Interviewer: Which residue stands out at this site?

Designer: A phenylalanine at the end of a helix in the target, a DUF4180 domain-containing protein from Paenibacillus. The starting antibody Fv both packs against it and hydrogen-bonds to its backbone. All structures and binding outcomes here are computational predictions, and none has been measured.

Interviewer: The target sequence is: MNYQLVEKNSQTIIVVTSAEPPIATGKEANSFNEACMEHNALRLIVYAEALSEDFFNLRTGLAGEILQKFVNFSLQVAIVTTNGSLIQGRMKELLVESNRGNMFRVFASQAEAEIWLAGS

The starting heavy chain (HC) and light chain (LC), each numbered sequentially, are: VH: EVQLVESGGGVVQPGGSLRLSCAASGFTEDFNIMSWIRQAPGKGLEWVSGINNNGNPTYYRDSVKGRFTISRDNSRKTLYLQMNSLRAEDTAVYYCARRDFPSDTTDVEDYWGQGTTVTVSS VL: DIVMTQTPLSLPVTPGEPASISCRSNQDLNLFIGISLLEWYLQKPGQSPRLLIYKASTRASGVPDRFSGSGAGTDFTLRISRVEAEDVGVYYCMQSIKFRFTFGQGTKVDIK

Co-folded model of the target and the binder:
């Protein structure tokens, strides 16, 4: 899993740019939470390319499992996608609406995600 | 065997202070969230405060915010609740609760202590 | 805060018969489609609470299969298919979707 640290407004943000192979199980997704714990970070950006296609397939249940792990760890999470075809229709609506508060959101760019995470 | 043991309860006058402790033993080093939950005599369960594995963030119910402070010492495997400016309505059995998130499953493991009694009376 | 409302508050039962407890939330408890962060606890007389059900319908380890949970969103039900004498106590629902977790008022289940 490839990630960087970004500092905004005294907040440490973990930015996961890729994984080889893409994260495909809840066990593999523990790497997100472990990276946040290692750096004392509560803000996470995940590029959609770091997630397997199974994340975006509602029938697998992978998205729900991973999002539950984020909630359990008190993480505020942004998903960044430059490929709209990975996130379509019902899945996109659910990701945008699954937390009307401040839990997680989907953005087209890292810059937008950082603004949201740093303003929280 | 896993165990949570609360201590530090007692009788105190209104405006007084107590510090509750919860000693955790036998647990793996999985990520966990710890909470204090209380139950007034003859009443239901009420969540009081919670704390993340790293000691941050902390959360409080409104009625105790500013008066109670939750903290943890992971090297001593102990959870604390410092209770200041105690009121009669804080009289309850206080439970320590721990929820583990094992890294090799998606299951949740839930553990409760036996409770410690706090009585605030004039 | 998210308000959890249980009905009934008192439930006298006859051993061997089914029992059902309702829990309603004033806010949506769905984390994601098919996942509602609602738990059921049992507190037997003189004991600490014990987790029965999490994610609305998943039984915790060691919980008998006569206990089942159902529902999603804002409306949830705990069912006991055949009540046994050891099932007496107070049942609580709790939401875990948003910190400042909140319990229902409790449902006291007693043998008639």
């Amino acid at each position: 899993m490839n990630y960087q640290l970004v500092e905004k407004n005294s907040q440490t943000i973990i930015v996961v740019t890729s994984a080889e192979p893409p994260i495909a199980t809840g066990k593999e997704a523990n790497s997100f939470n472990e990276a946040c714990m290692e750096h004392n970070a509560l803000r996470l950006i995940v590029y959609a390319e770091a997630l397997s296609e199974d994340f975006f397939n509602l029938r697998t249940g992978l998205a729900g499992e991973i999002l539950q792990k984020f909630v359990n760890f008190s993480l505020q999470v942004a998903i960044v996608t430059t490929n709209g075809s990975l996130i379509q229709g019902r899945m996109k609506e659910l990701l945008v609406e699954s937390n009307r508060g401040n839990m997680f959101r989907v953005f087209a760019s890292q810059a937008e995600a950082e603004i949201w995470l740093a303003g929280s | 065997e896993v165990q949570l043991v609360e201590s530090g309860g007692g009788v105190v006058q209104p405006g007084g202070s107590l510090r509750l402790s919860c000693a955790a033993s036998g647990f793996t080093e999985d990520f966990n969230i710890m909470s204090w939950i209380r139950q007034a005599p003859g009443k239901g369960l009420e969540w009081v405060s919670g704390i993340n594995n790293n000691g941050n963030p902390t959360y409080y119910r409104d009625s105790v915010k500013g008066r109670f402070t939750i903290s943890r010492d992971n090297s001593r495997k102990t959870l604390y609740l410092q209770m200041n400016s105690l009121r009669a309505e804080d009289t309850a059995v206080y439970y320590c609760a721990r929820r583990d998130f094992p890294s090799d499953t998606t299951d949740v493991e839930d553990y409760w202590g036996q409770g410690t009694t706090v009585t605030v009376s004039s | 805060d998210i308000v959890m409302t249980q009905t009934p508050l008192s439930l006298p039962v006859t051993p061997g018969e089914p029992a059902s407890i309702s829990c309603r939330s004033n806010q949506d408890l769905n984390l994601f489609i098919g996942i509602s962060l609602l738990e059921w606890y049992l507190q037997k007389p003189g004991q600490s609470p014990r987790l029965l059900i999490y994610k609305a319908s998943t039984r915790a380890s060691g919980v008998p299969d006569r206990f089942s949970g159902s529902g999603a969103g804002t409306d949830f039900t705990l069912r006991i298919s055949r009540v046994e004498a050891e099932d007496v106590g107070v049942y609580y629902c709790m939401q875990s979707i948003k910190f400042r977790f909140t319990f229902g008022q409790g449902t006291k289940v007693d043998i008639k």

What does LC F32Y do?

Designer: Predicted binding is far weaker. LC Phe32, in CDR-L1, sits against a nonpolar patch formed by target Leu58, Ala63, Gly64, Leu67, Met91 and Leu94. With tyrosine, the complex cannot be modelled reliably. The patch may have neither room nor a partner for the added hydroxyl.

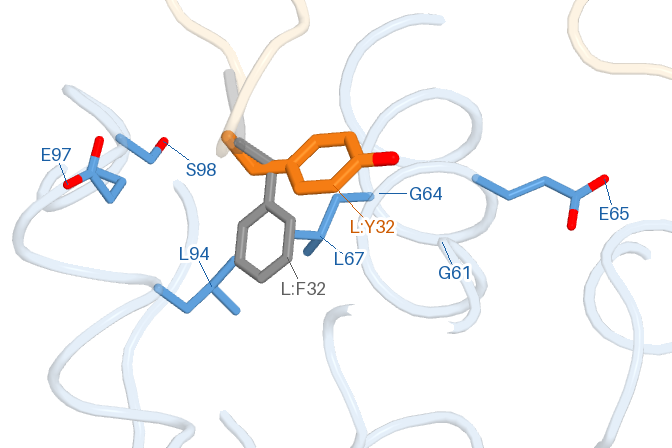
LC F32Y near target Gly64, Leu67 and Leu94, with the old side chain gray, the new one orange and target residues blue. Here and below, any dashes link polar atoms that lie close in one sampled model; some don't hold up in repeat predictions, and the text doesn't count them.

Interviewer: What about HC Y59N?

Designer: Predicted binding is improved, and this variant becomes the baseline. HC Tyr59, in CDR-H2, only grazes target Ser74, and asparagine makes no lasting contact, so the contacts do not explain the gain.

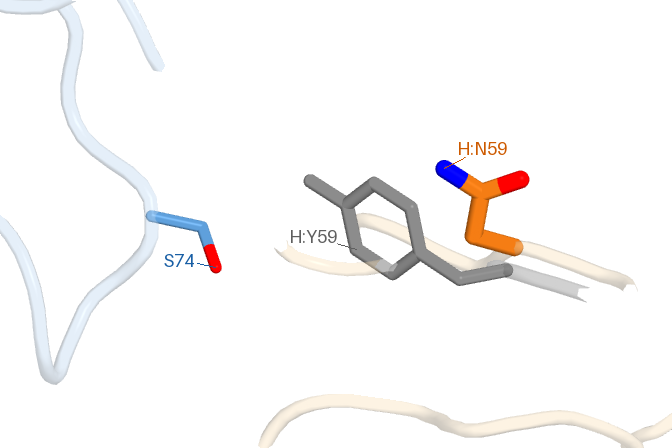
HC Y59N beside target Ser74.

Interviewer: And LC F32Y on that baseline?

Designer: It is again predicted to be strongly deleterious. Phenylalanine covers the same nonpolar patch, while the tyrosine variant has no dependable binding pose. That supports the idea that a polar ring tip is costly to bury here.

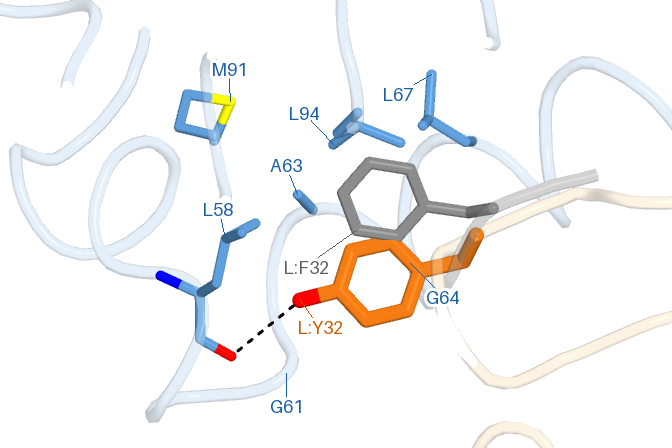
LC F32Y among target Leu58, Leu67, Met91 and Leu94.

Interviewer: How does HC N54D fare?

Designer: Predicted binding is greatly reduced. HC Asn54, in CDR-H2, hydrogen-bonds to the backbone of target Met37, and with aspartate the binder's placement becomes uncertain. Aspartate is similar in size, so its charge or its inability to donate a side-chain hydrogen bond is the likely cause.

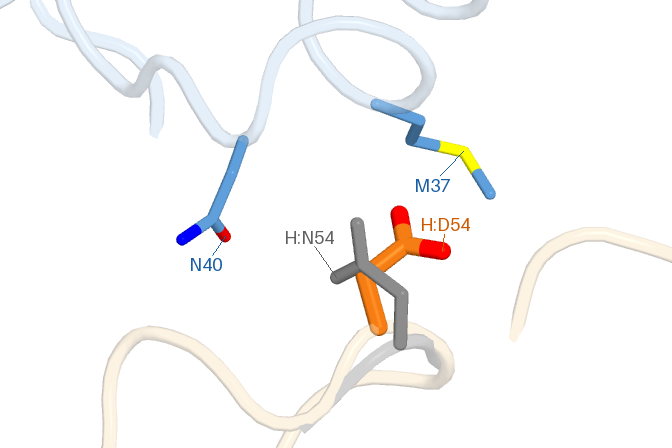
HC N54D overlaid on the earlier design's pose, with target Met37 and Asn40.

Interviewer: What happens with HC F101L?

Designer: It makes predicted binding much weaker. Both residues pack against target Asn72 from CDR-H3, so no lost partner accounts for this. Perhaps a flat ring covers that surface better than a branched chain.

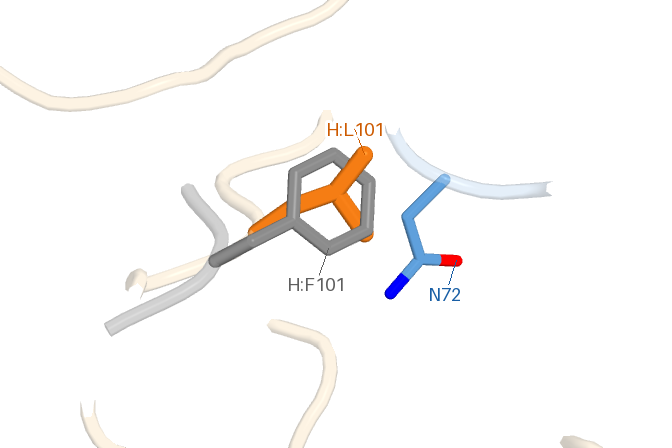
HC F101L against target Asn72.

Interviewer: And HC S103W?

Designer: This edit is predicted to be highly deleterious. The backbone of HC Ser103, in CDR-H3, hydrogen-bonds to target Asn30. Tryptophan yields no trustworthy pose, possibly because its bulk does not fit where the loop meets the target.

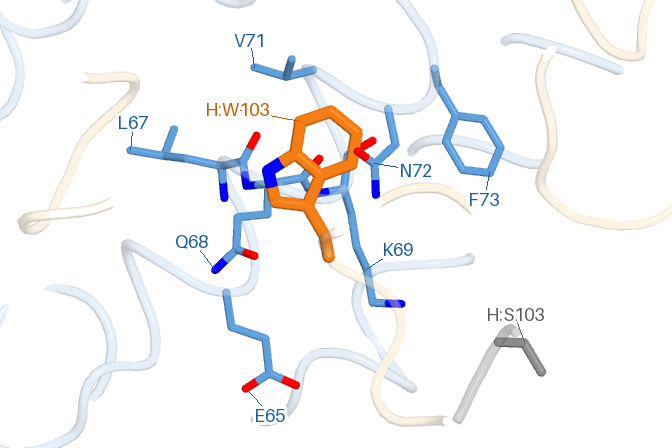
HC S103W overlaid on the earlier design's pose, near target Gln68, Lys69 and Asn72.

Interviewer: What comes of LC L37V?

Designer: Predicted binding is reduced. LC Leu37, in CDR-L1, rests against target Val71, and valine loses that contact. It is also nonpolar, but apparently too short to reach.

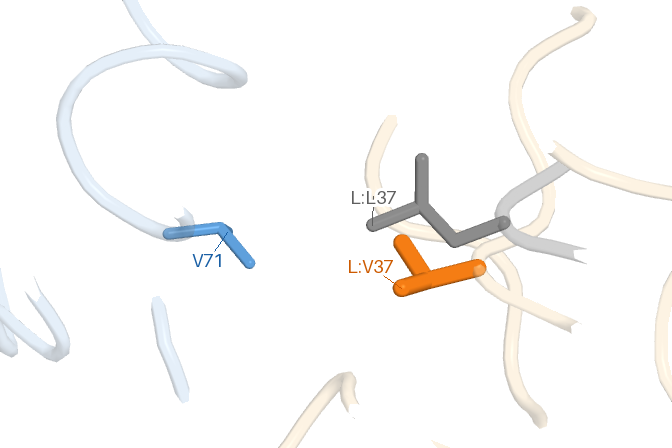
LC L37V beside target Val71.

Interviewer: How about HC N52L together with HC S103Q?

Designer: Predicted binding is weaker. HC Asn52, in CDR-H2, hydrogen-bonds to the backbone of target Phe73, that helix-end phenylalanine, whereas leucine only packs against the residue. HC Gln103 keeps the backbone bond to target Asn30, packs there too, and adds a backbone bond to target Lys69. The lost bond may outweigh these gains, but the two edits cannot be separated.

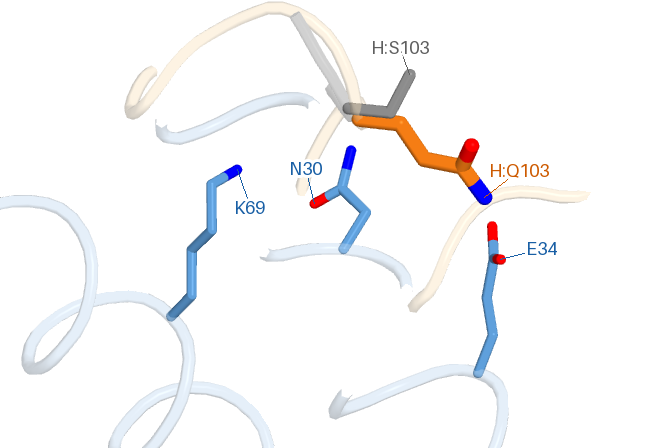
HC S103Q with target Asn30, Glu34 and Lys69.

Interviewer: And HC N54V with LC I35T?

Designer: The pair is predicted to be deleterious. HC Val54 trades the hydrogen bond to target Met37's backbone for packing. In CDR-L1, LC Ile35 lies against target Gly64 and Gln68, while the smaller, more polar threonine only brushes Gln68. Either loss could be responsible.

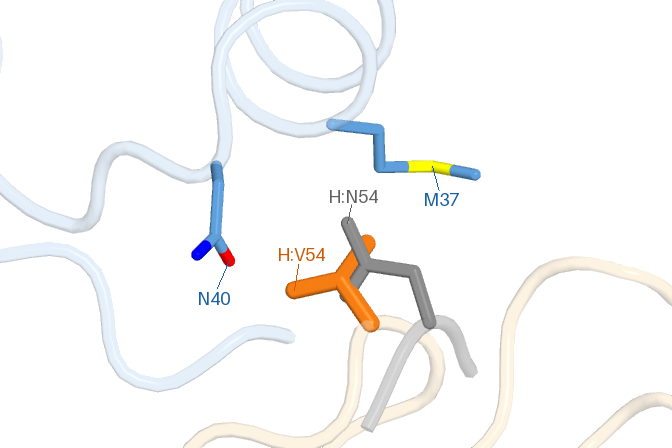
HC N54V near target Met37 and Asn40.

Interviewer: What does HC N56L do?

Designer: Predicted binding is stronger, so the edit joins the baseline. HC Asn56, in CDR-H2, packs against target Asn40, whereas leucine lightly touches target Leu42. A nonpolar side chain may suit that neighbour, though so faint a contact explains little.

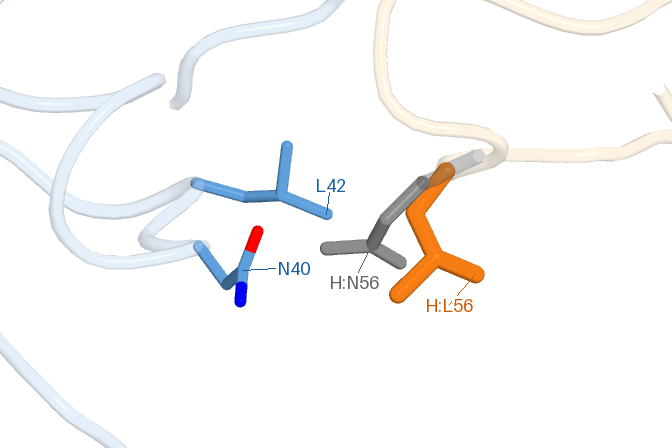
HC N56L with target Asn40 and Leu42.

Interviewer: What about LC L31N?

Designer: Predicted binding is sharply reduced. LC Leu31, in CDR-L1, lies along a target helix at Leu67, Gln68 and Val71. The asparagine variant cannot be placed with confidence. An amide is probably a poor match for that largely nonpolar surface.

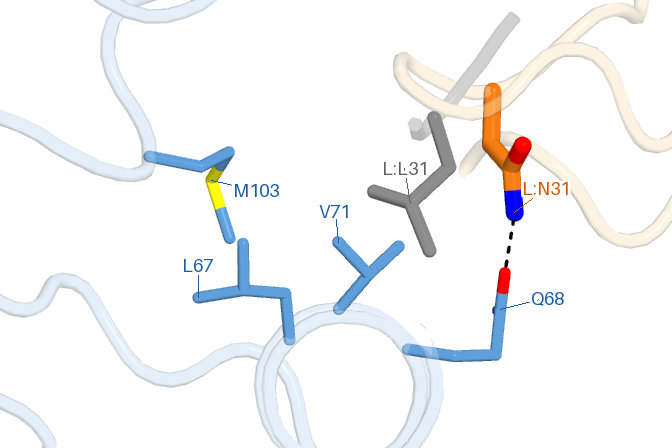
LC L31N near target Leu67, Gln68 and Val71.

Interviewer: And LC I33D?

Designer: Predicted binding is far weaker. Both side chains touch target Leu94 from CDR-L1, but aspartate puts a charge against it. Elsewhere, HC Asn52 loses its bond to target Phe73 and HC Pro57 leaves target Leu42 and Ser74, while LC Phe99 picks up Ser74. This suggests that the whole binder shifts.

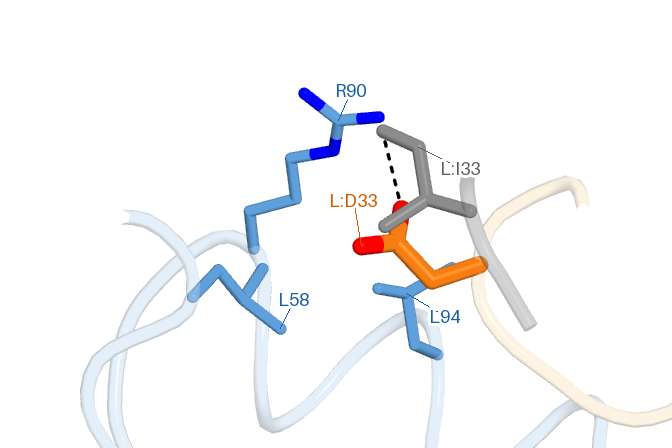
LC I33D with target Leu58, Arg90 and Leu94.

Interviewer: How do HC P57A and LC I97L fare together?

Designer: They are predicted to be beneficial, and both enter the baseline. HC Ala57, in CDR-H2, keeps proline's contact with target Leu42 but drops Ser74. LC position 97, in CDR-L3, skims target Val71 either way. HC Asn54 now hydrogen-bonds to the backbone of target Ala41, and HC Leu56 packs against target Asn40 and Ala41, although LC Ile33 leaves target Leu94. Removing proline may let CDR-H2 settle against the target loop, but neither edit can be credited alone.

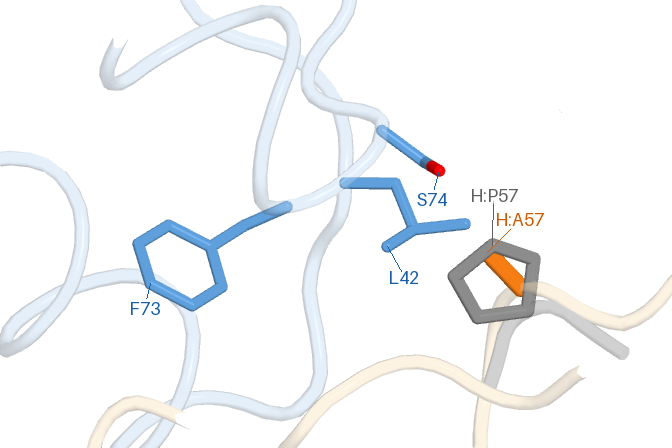
HC P57A near target Leu42, Phe73 and Ser74.

Interviewer: What happens with HC N53Q?

Designer: Predicted binding is essentially unchanged, and the baseline stays. Either amide packs against target Met37 and Phe73 from CDR-H2. LC Ile33 regains target Leu94 while HC Phe31 loses target Met37, perhaps an even trade.

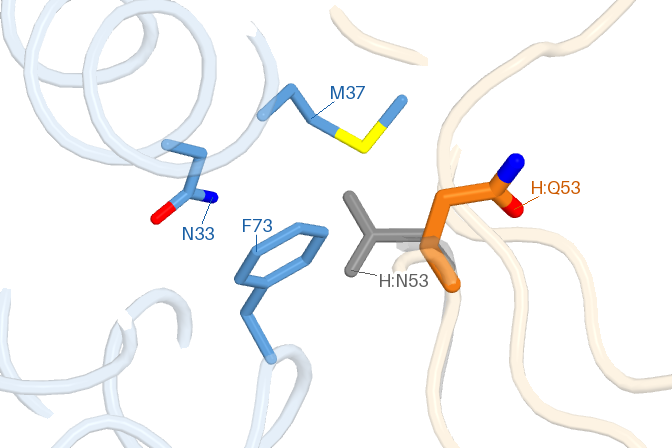
HC N53Q with target Asn33, Met37 and Phe73.

Interviewer: And HC N54M?

Designer: Predicted binding is reduced. Methionine keeps the packing against target Met37 but loses the bond to Ala41's backbone. HC Phe31, Asn53 and Leu56 each shed a contact too. Like aspartate and valine, methionine has no side-chain donor, which may be what this position needs.

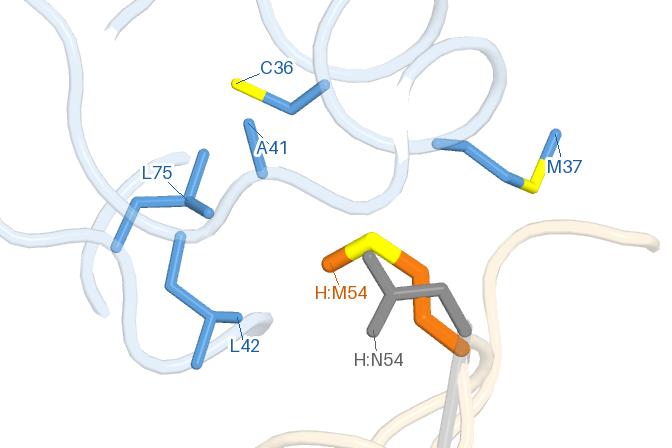
HC N54M near target Met37, Ala41 and Leu42.

Interviewer: What if HC N54M comes with LC I33D?

Designer: That variant also has weaker predicted binding than the baseline. HC Met54 again touches target Met37 without bonding to Ala41. LC Asp33 reaches target Leu94, where isoleucine has no stable contact, but HC Leu56 loses target Ala41 and LC Leu31 loses target Leu67.

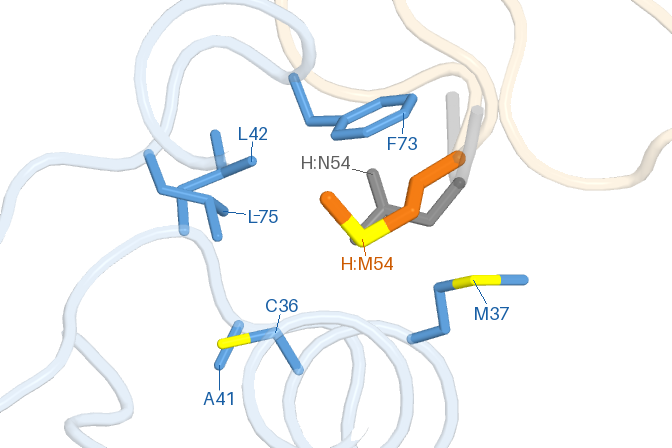
HC N54M in the paired variant, with target Met37, Ala41 and Phe73.

Interviewer: And LC I33D alone on this baseline?

Designer: It is predicted to be deleterious. Aspartate gains contact with target Leu94, and LC Phe32 with target Met91, but target Gln68 loses both its packing with LC Ile35 and its hydrogen bond with LC Lys55. As before, a charge beside the nonpolar patch seems to unsettle contacts elsewhere.

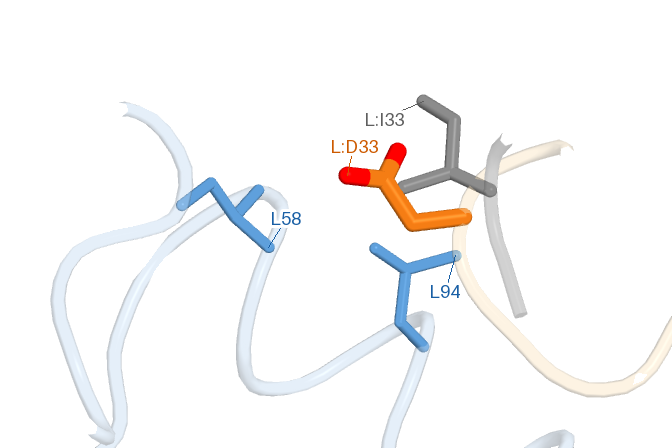
LC I33D beside target Leu58 and Leu94.

Interviewer: Which design is best overall?

Designer: The one carrying HC Y59N, N56L and P57A with LC I97L. Its predicted binding is far stronger than the starting design's, with moderate confidence in the modelled interface. Its sequence is: VH: EVQLVESGGGVVQPGGSLRLSCAASGFTEDFNIMSWIRQAPGKGLEWVSGINNNGLATNYRDSVKGRFTISRDNSRKTLYLQMNSLRAEDTAVYYCARRDFPSDTTDVEDYWGQGTTVTVSS VL: DIVMTQTPLSLPVTPGEPASISCRSNQDLNLFIGISLLEWYLQKPGQSPRLLIYKASTRASGVPDRFSGSGAGTDFTLRISRVEAEDVGVYYCMQSLKFRFTFGQGTKVDIK

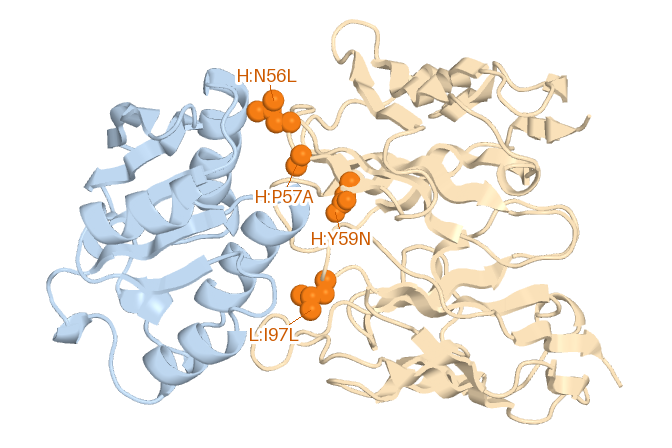
The final complex, with the target pale blue, the binder pale orange and side chains that differ from the start as orange spheres.

Interviewer: So what does this target want from a binder?

Designer: The predictions favor nonpolar CDR-L1 side chains against the target's helices: phenylalanine at LC 32 for the patch around Leu58, Leu67 and Leu94, leucines at LC 31 and 37 near Val71, and isoleucine over aspartate at LC 33.

In CDR-H2, they favor asparagines at HC 52 and 54, bonding to the target backbone at Phe73 and Ala41, with firmer evidence for position 54. Leucine at HC 56 suits the target loop from Asn40 to Leu42, and alanine at HC 57 may too. Asparagine is preferred to tyrosine at HC 59, for unclear reasons. In CDR-H3, they favor phenylalanine at HC 101 against target Asn72 and Phe73, and a small serine at HC 103 near target Asn30.

They disfavor hydroxyls, amides or charges on the nonpolar surface under CDR-L1, shortening the side chains that reach it, great bulk at HC 103, and trading hydrogen bonds to the target backbone for packing alone.